Scientist: How does an antibody grip a largely helical surface where leucines and aromatic rings lie beside charged side chains? It has to cover the greasy parts without stranding a charge away from water. Our target is the FZ domain of mouse secreted frizzled-related protein 5.

The target sequence is: SKPPQCLDIPADLPLCHTVGYKRMRLPNLLEHESLAEVKQQASSWLPLLAKRCHSDTQVFLCSLFAPVCLDRPIYPCRSLCEAARAGCAPLMEAYGFPWPEMLHCHKFPLDNDLCIAV

The starting antibody Fv is: VH: EVQLVESGGGLVKPGGSLRLSCAASGFTFNLFEMHWVRQTPEKRLEWVATINEDGDETYFPDSVKGRFTISRDNAKNSLYLQMNSLRAEDTAVYYCAREGDLAVGDDDDYFNVWGQGTTVTVSS VL: DIVMTQTPLSLSVTPGQPASISCKSSQRLVDDLGITWLNWYLQKPGQSPQLLIYYAYVRVSGVPDRFSGSGSGTDFTLKISRVEAEDVGVYYCMQDYEHPYTFGGGTKVEIK

Here is the predicted structure of the unmutated complex.
Amino acid sequence: SKPPQCLDIPADLPLCHTVGYKRMRLPNLLEHESLAEVKQQASSWLPLLAKRCHSDTQVFLCSLFAPVCLDRPIYPCRSLCEAARAGCAPLMEAYGFPWPEMLHCHKFPLDNDLCIAV
Amino acid sequence: EVQLVESGGGLVKPGGSLRLSCAASGFTFNLFEMHWVRQTPEKRLEWVATINEDGDETYFPDSVKGRFTISRDNAKNSLYLQMNSLRAEDTAVYYCAREGDLAVGDDDDYFNVWGQGTTVTVSS
Amino acid sequence: DIVMTQTPLSLSVTPGQPASISCKSSQRLVDDLGITWLNWYLQKPGQSPQLLIYYAYVRVSGVPDRFSGSGSGTDFTLKISRVEAEDVGVYYCMQDYEHPYTFGGGTKVEIK
């Protein structure tokens, strides 16, 4: 596997270019190893973001797709996942897209000082 | 298979009226905003009208506002454009279009699906 | 109203060579979430317009990777890395950032 690396969040990753931090870590928390893979996978989430189903949806998704580049990986807290899911999952289900397994909130730590909370 | 089929076009004199229809199939019609877009003989594309999913919000550019009405019948999967007080500059091919799908997926965008168009000619 | 200005008005391209189409908007098309509301359409001869790229650079499924969109703010570009015969037609940019939605004037691409 490749060693971790930091890079600037590019403008052509619009899901996360405006998230509030400028550098991202690869591999990300979804095990994507290249920026090209991240761009392709993240682009499918832009329409959901455009619906504005929850104010924290961008932060939640970007914590996984373009995690902040720090000494250790920083996961979303379960509360952040639950907030995004509560706001957005009903809309996704109406369009035939169930909340995906990779985003099931039980995968993320209960709120603590080391994860990203609402 | 997602399809949109327009009908109702024809030749009409200035000041006249026409009603265009768009029959939708292959998708859940009431989940989508719908649009009318026209293409002039000079090949210029112009947005003409938008109606939301429930039909209770409509939008028009100033060039047709007050003369055109957009409506939908979700039970019949049908979209309509009532055009009144027609002018020569309304001559165009009129397309109905569906907004893009909500995608975690492949088929996502505004005007994702367009019909084949119906021709309206306004001439004396 | 947002004015969309396309250049050039036409291109005549040798098969296999690149092509580039510019679209400039009279105001920014990026919203507070960072989404750029710019679309590219291709109208092939005798057909209705079909969407190629949305949000400035996301390809619609099935669109060949020789098509790419780029740009931000007010300046946008559609590139075709190697033009093929089936790419002939008129290309339009379109903003759906705010009503009234507006289109560029079109760029005709043909093979010489």

Colleague: Every structure and binding effect here is computed, not measured. H: and L: mark the antibody's heavy and light chains, each numbered sequentially, and residues without a prefix belong to the target.

Scientist: If we introduce H:Leu31 to Phe and H:Ala103 to Ser, should we expect the binder to improve?

Colleague: No, expect a decline. The phenylalanine keeps the backbone hydrogen bond to Tyr95 and adds packing against Ala94 and Tyr95, while the serine, like the alanine, only grazes the target. However, L:Leu33 loses its contact with Leu49 and its hydrogen bond to Gln58, which may outweigh the gains.

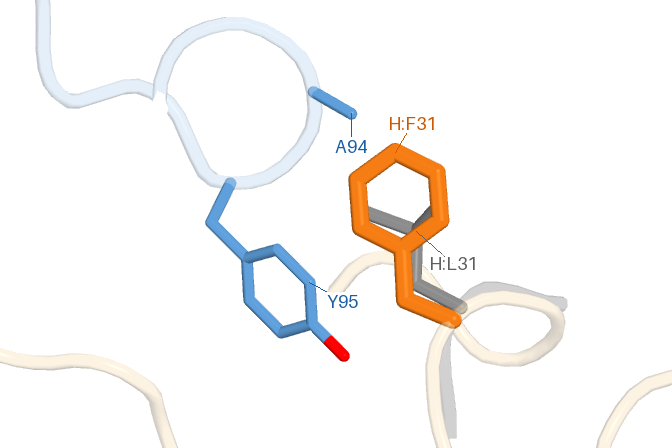
H:Leu31 to Phe beside Ala94 and Tyr95, with the old side chain gray, the new one orange and target residues blue. Only one of the repeated predictions is pictured each time, with dashes for its possible hydrogen bonds; the discussion ignores those that don't recur across predictions.

Scientist: How do H:Leu102 to Trp, H:Val104 to Tyr, H:Asp108 to Tyr and L:Leu33 to Asn affect recognition?

Colleague: Predicted recognition suffers. The new CDR-H3 rings all reach Phe97, but position H:102 gives up Leu91 and Tyr95, and H:104 leaves Trp45. The asparagine keeps its predecessor's backbone hydrogen bonds without resting against Arg52. Extra aromatic bulk seems to rearrange the fit without improving it.

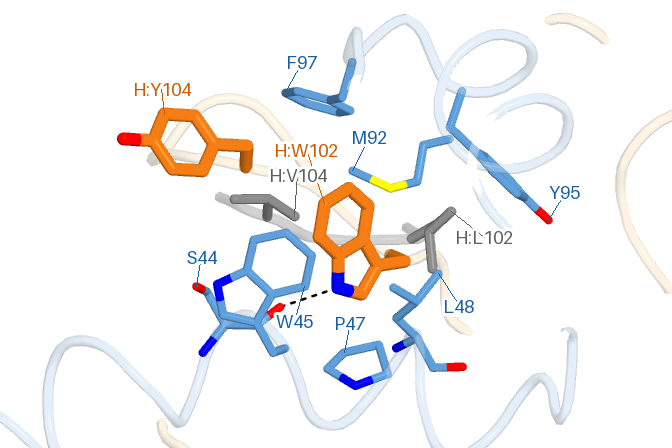
H:Leu102 to Trp and H:Val104 to Tyr among target residues including Trp45, Tyr95 and Phe97.

Scientist: What would H:Leu102 to Trp with H:Asp108 to Leu do to binding strength?

Colleague: Probably nothing, by the prediction. Tryptophan retains the contacts with Pro47, Leu48 and Tyr95, exchanging Leu91 for Met92 and Phe97. Position H:108 has no lasting contact either way. This hydrophobic patch apparently accepts a larger residue, so tryptophan alone is unlikely to explain the previous round.

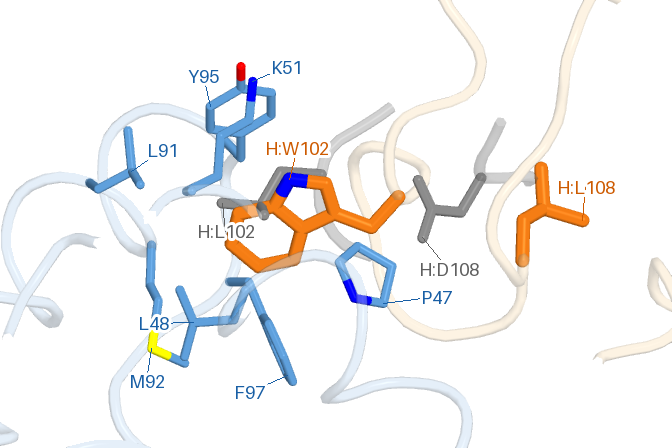
H:Leu102 to Trp and H:Asp108 to Leu, with target residues including Leu48, Met92 and Tyr95.

Scientist: Compared with the running best, still the starting design, does L:Tyr57 to Ser with L:Val58 to Ile improve binding?

Colleague: No, predicted binding is on a par. The short serine loses the tyrosine's contact with Asp12, and isoleucine lies against Leu46 where valine meets Ser43. Gains elsewhere, including H:Val104 against Phe97, may offset the loss.

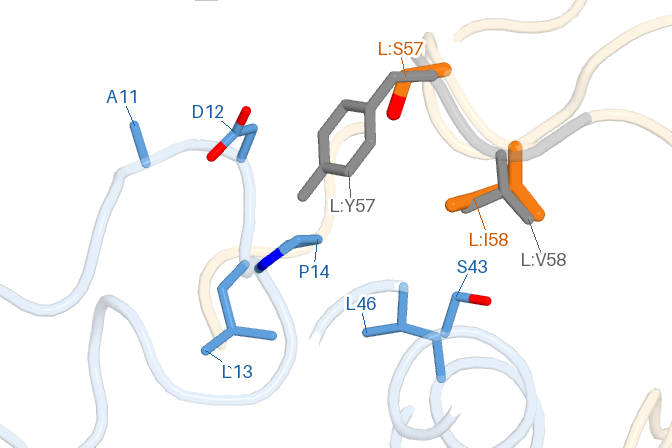
L:Tyr57 to Ser and L:Val58 to Ile, with target residues including Asp12, Ser43 and Leu46.

Scientist: Would you expect H:Ala103 to Gly to destabilise the complex?

Colleague: No, the complex is predicted to be stabilised, and this becomes the running best. Both residues only skim the target. H:Leu31 gains contact with Ala94 and H:Glu99 forms a salt bridge with Lys51, but earlier rounds show those without improvement. Glycine's backbone freedom may let the loop settle more comfortably.

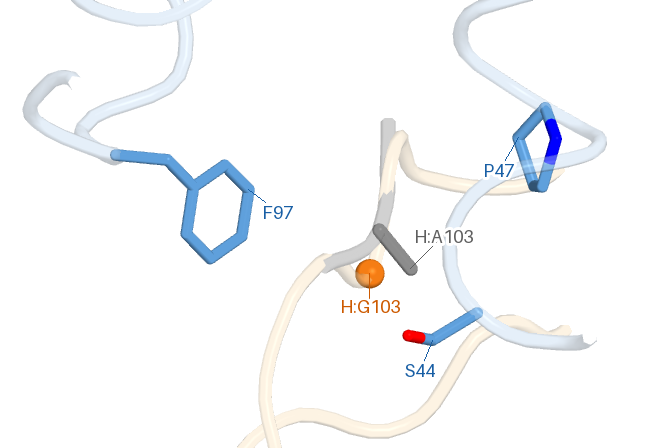
H:Ala103 to Gly near Ser44, Pro47 and Phe97.

Scientist: Would L:Trp37 to Tyr with L:Tyr57 to Ser loosen the binder's hold?

Colleague: Yes, the modelled hold loosens. Tryptophan sits against Ala50, which the smaller tyrosine scarcely reaches, and the serine gives up Asp12 and Pro14. H:Leu102 also loses Pro47. Shrinking both aromatics may remove too much packing, though neither mutation is isolated.

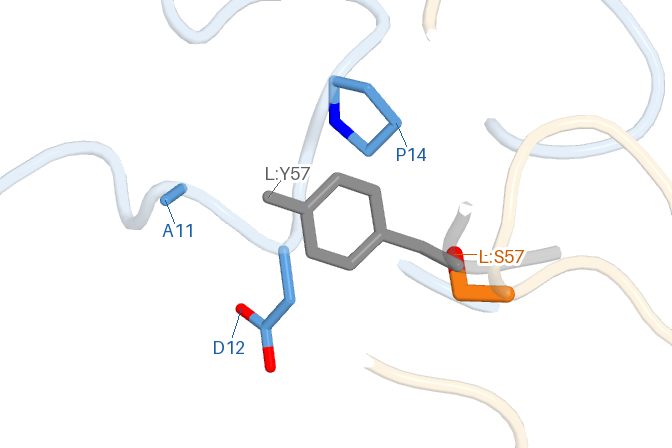
L:Tyr57 to Ser near Ala11, Asp12 and Pro14.

Scientist: If we introduce L:Tyr101 to Phe, should the binder improve?

Colleague: No, expect no meaningful change. Neither ring at this CDR-L3 position keeps contact with the target, so removing the hydroxyl presumably matters little.

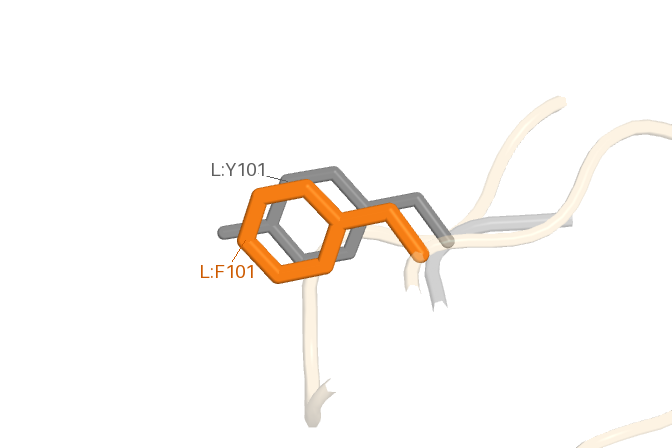
L:Tyr101 to Phe, with no target residue close enough to draw.

Scientist: What happens to recognition with H:Gly103 to Ala, H:Asp109 to Lys, H:Phe111 to Met and L:Tyr57 to Phe?

Colleague: Predicted recognition looks essentially the same. Unlike the aspartate, lysine reaches Phe97 and hydrogen-bonds to the Tyr95 backbone. Methionine just brushes Pro47, and L:Phe57 retains Asp12 and Pro14 without a hydroxyl. The new contacts may compensate for giving up the glycine.

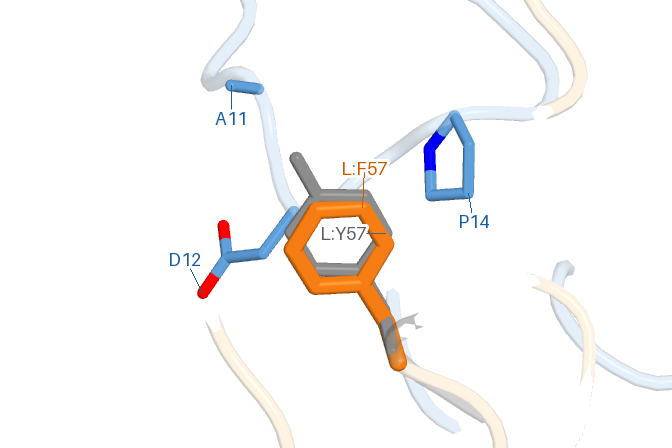
L:Tyr57 to Phe near Ala11, Asp12 and Pro14.

Scientist: What would you expect H:Asp106 to Gln to do to binding strength?

Colleague: I expect essentially nothing. Aspartate lightly touches Gln41, whereas the glutamine makes a backbone hydrogen bond to Ser44. Such a bond replaces bonds to water, which may be why it brings no clear gain.

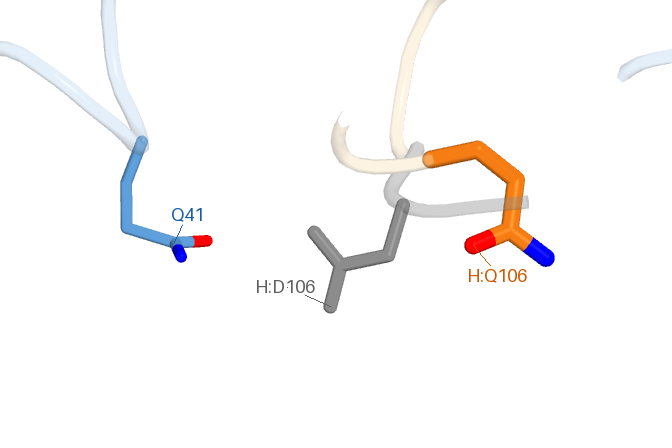
H:Asp106 to Gln near Gln41.

Scientist: Against the running best, does a version with H:Asp101 to Gly, H:Asp106 to Asn, H:Asp107 to Pro and H:Asp109 to Glu bind better?

Colleague: Yes, predicted binding improves slightly, and all four carry forward. Proline meets Ser44 and glutamate reaches Phe97, where the aspartates have no lasting contacts. The H:Val104 backbone also hydrogen-bonds to that of Ser44, while the glycine and asparagine remain marginal. A less acidic loop, restrained by proline, may fit better, but no single mutation can take the credit.

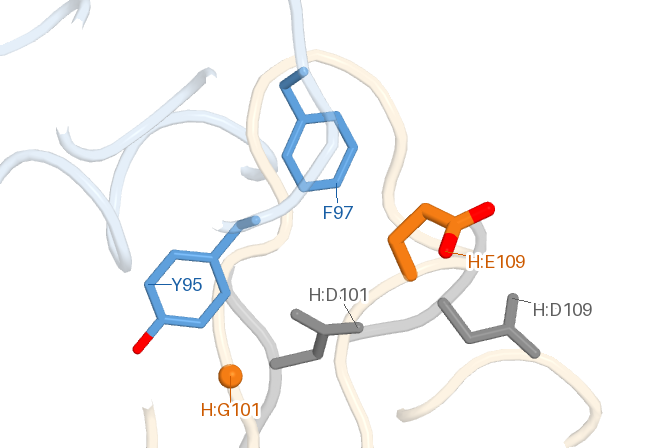
H:Asp101 to Gly and H:Asp109 to Glu near Tyr95 and Phe97.

Scientist: Would H:Leu102 to Phe, H:Val104 to Leu, L:Gly34 to Ser and L:Ile35 to Thr destabilise the complex?

Colleague: Yes, it is predicted to be greatly destabilised. In the running best, H:Leu102 and H:Val104 share Leu48, Met92 and Phe97, L:Gly34 skims Pro14 and Thr18, and L:Ile35 covers Leu49 and Ala50. The mutant cannot be placed reliably, so crowding and lost hydrophobic contact are only guesses.

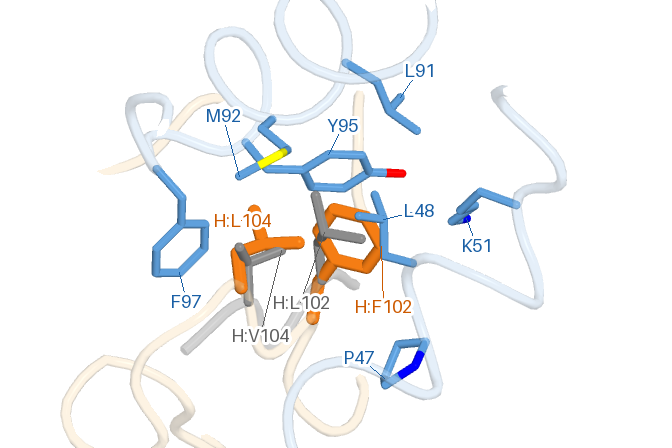
H:Leu102 to Phe and H:Val104 to Leu, with target residues including Leu48, Met92 and Phe97.

Scientist: Would H:Gly101 to Asp, H:Asn106 to Asp, H:Pro107 to Asp and H:Glu109 to Lys loosen the hold?

Colleague: Yes, the computed hold loosens. Lysine still lies against Phe97, but the proline's contact with Ser44 disappears, as does the salt bridge from H:Glu99 to Lys51. This fits the idea that the aspartate-rich loop suits the site less well.

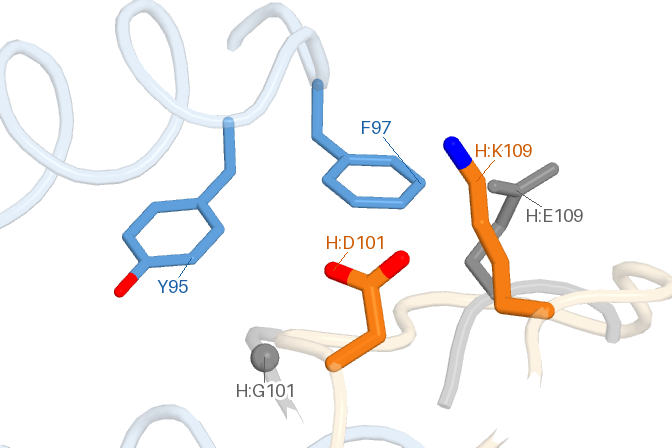
H:Gly101 to Asp and H:Glu109 to Lys near Tyr95 and Phe97.

Scientist: If we introduce H:Asp56 to Ser and H:Asn112 to Glu, should we expect improvement?

Colleague: No, expect much the same binding. Neither position engages the target consistently before or after, and the net charge is unchanged.

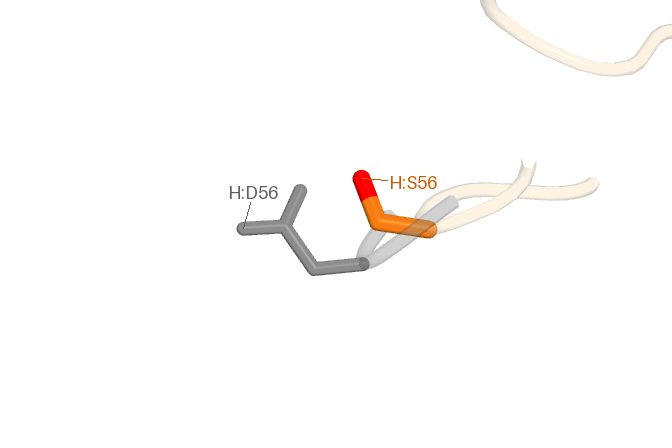
H:Asp56 to Ser, with no target residue near enough to show.

Scientist: How do H:Glu99 to Asp, H:Gly105 to Ala, H:Glu109 to Arg and L:Leu33 to Lys affect recognition?

Colleague: Predicted recognition suffers badly. Beforehand, H:Glu99 pairs with Lys51, the H:Gly105 backbone bonds to Ser44, H:Glu109 meets Phe97, and L:Leu33 lies against Leu49 and Arg52. No trustworthy arrangement emerges afterwards. Aspartate might fall short of Lys51, and lysine might repel Arg52, but both explanations are conjecture.

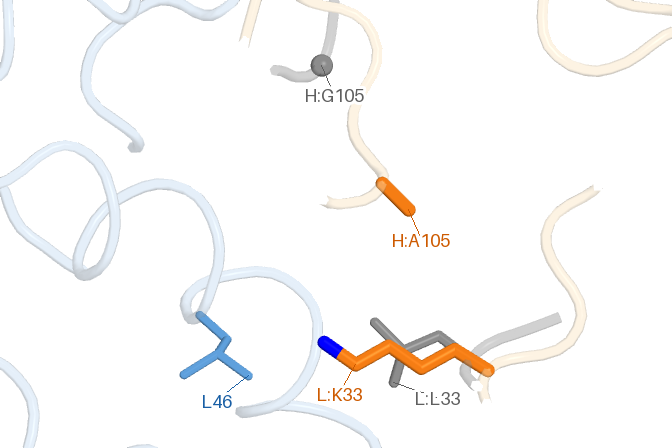
L:Leu33 to Lys and H:Gly105 to Ala, shown with Leu46 and the old binder laid onto the new pose.

Scientist: What would L:Ile35 to Trp do to binding strength?

Colleague: It is expected to weaken it sharply. Isoleucine fits against Leu49 and Ala50, and a broad indole may not have room there. The mutant's placement is too uncertain to confirm that, but here the decline traces to one mutation.

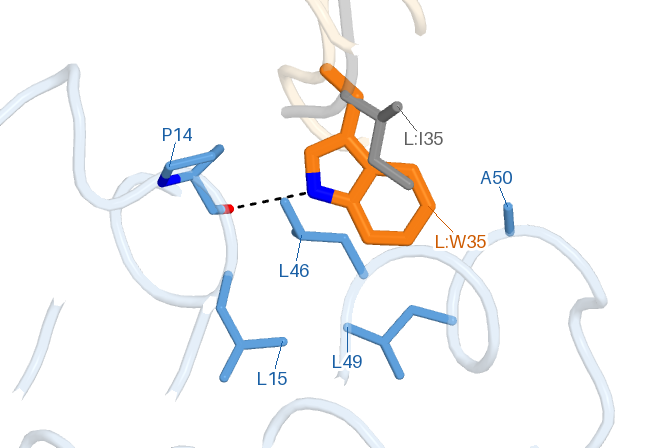
L:Ile35 to Trp, with target residues including Leu46, Leu49 and Ala50.

Scientist: Compared with the running best, does H:Asn112 to Glu with L:Trp37 to Tyr improve binding?

Colleague: Yes, predicted binding improves slightly, and both are kept. Position H:112 still has no lasting contact, tyrosine only brushes Ala50 where tryptophan rests against it, and H:Val104 loses its backbone bond to Ser44. The contacts do not explain the gain, and each mutation appears earlier, with other partners, without benefit.

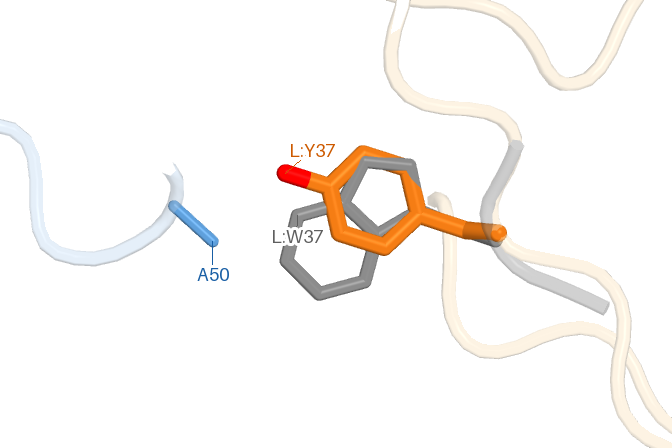
L:Trp37 to Tyr beside Ala50.

Scientist: Which design is best overall?

Colleague: That one, with this sequence: VH: EVQLVESGGGLVKPGGSLRLSCAASGFTFNLFEMHWVRQTPEKRLEWVATINEDGDETYFPDSVKGRFTISRDNAKNSLYLQMNSLRAEDTAVYYCAREGGLGVGNPDEYFEVWGQGTTVTVSS VL: DIVMTQTPLSLSVTPGQPASISCKSSQRLVDDLGITYLNWYLQKPGQSPQLLIYYAYVRVSGVPDRFSGSGSGTDFTLKISRVEAEDVGVYYCMQDYEHPYTFGGGTKVEIK

It carries H:Asp101 to Gly, H:Ala103 to Gly, H:Asp106 to Asn, H:Asp107 to Pro, H:Asp109 to Glu, H:Asn112 to Glu and L:Trp37 to Tyr. It is predicted to be far better than the start, with moderate confidence in its interface.

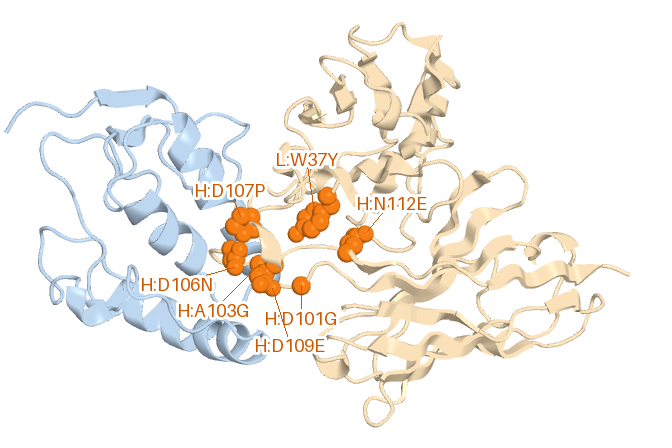
The final complex, with the target pale blue, the binder pale orange and side chains that differ from the start as orange spheres.

Scientist: So what does this target want from a binder?

Colleague: The predictions favor a hydrophobic centre, with H:Leu102 and H:Val104 covering Trp45, Leu48, Met92, Tyr95 and Phe97 between them, and H:Leu31 and H:Phe32 meeting Tyr95. On the light chain, aliphatic L:Leu33 and L:Ile35 cover Leu49, while L:Tyr55 lies against Leu46 and Pro47. Acids answer the target's positive charges, H:Glu99 at Lys51 and L:Asp31 and L:Asp32 at Arg52, although none is tested alone.

In CDR-H3, they favor glycine at H:103 and, more modestly, a loop with fewer aspartates and proline at H:107. They give no reason to enlarge the central residues into aromatics. Above all, they argue against tryptophan at L:35, and against combinations that change the size or charge of several established contact residues at once.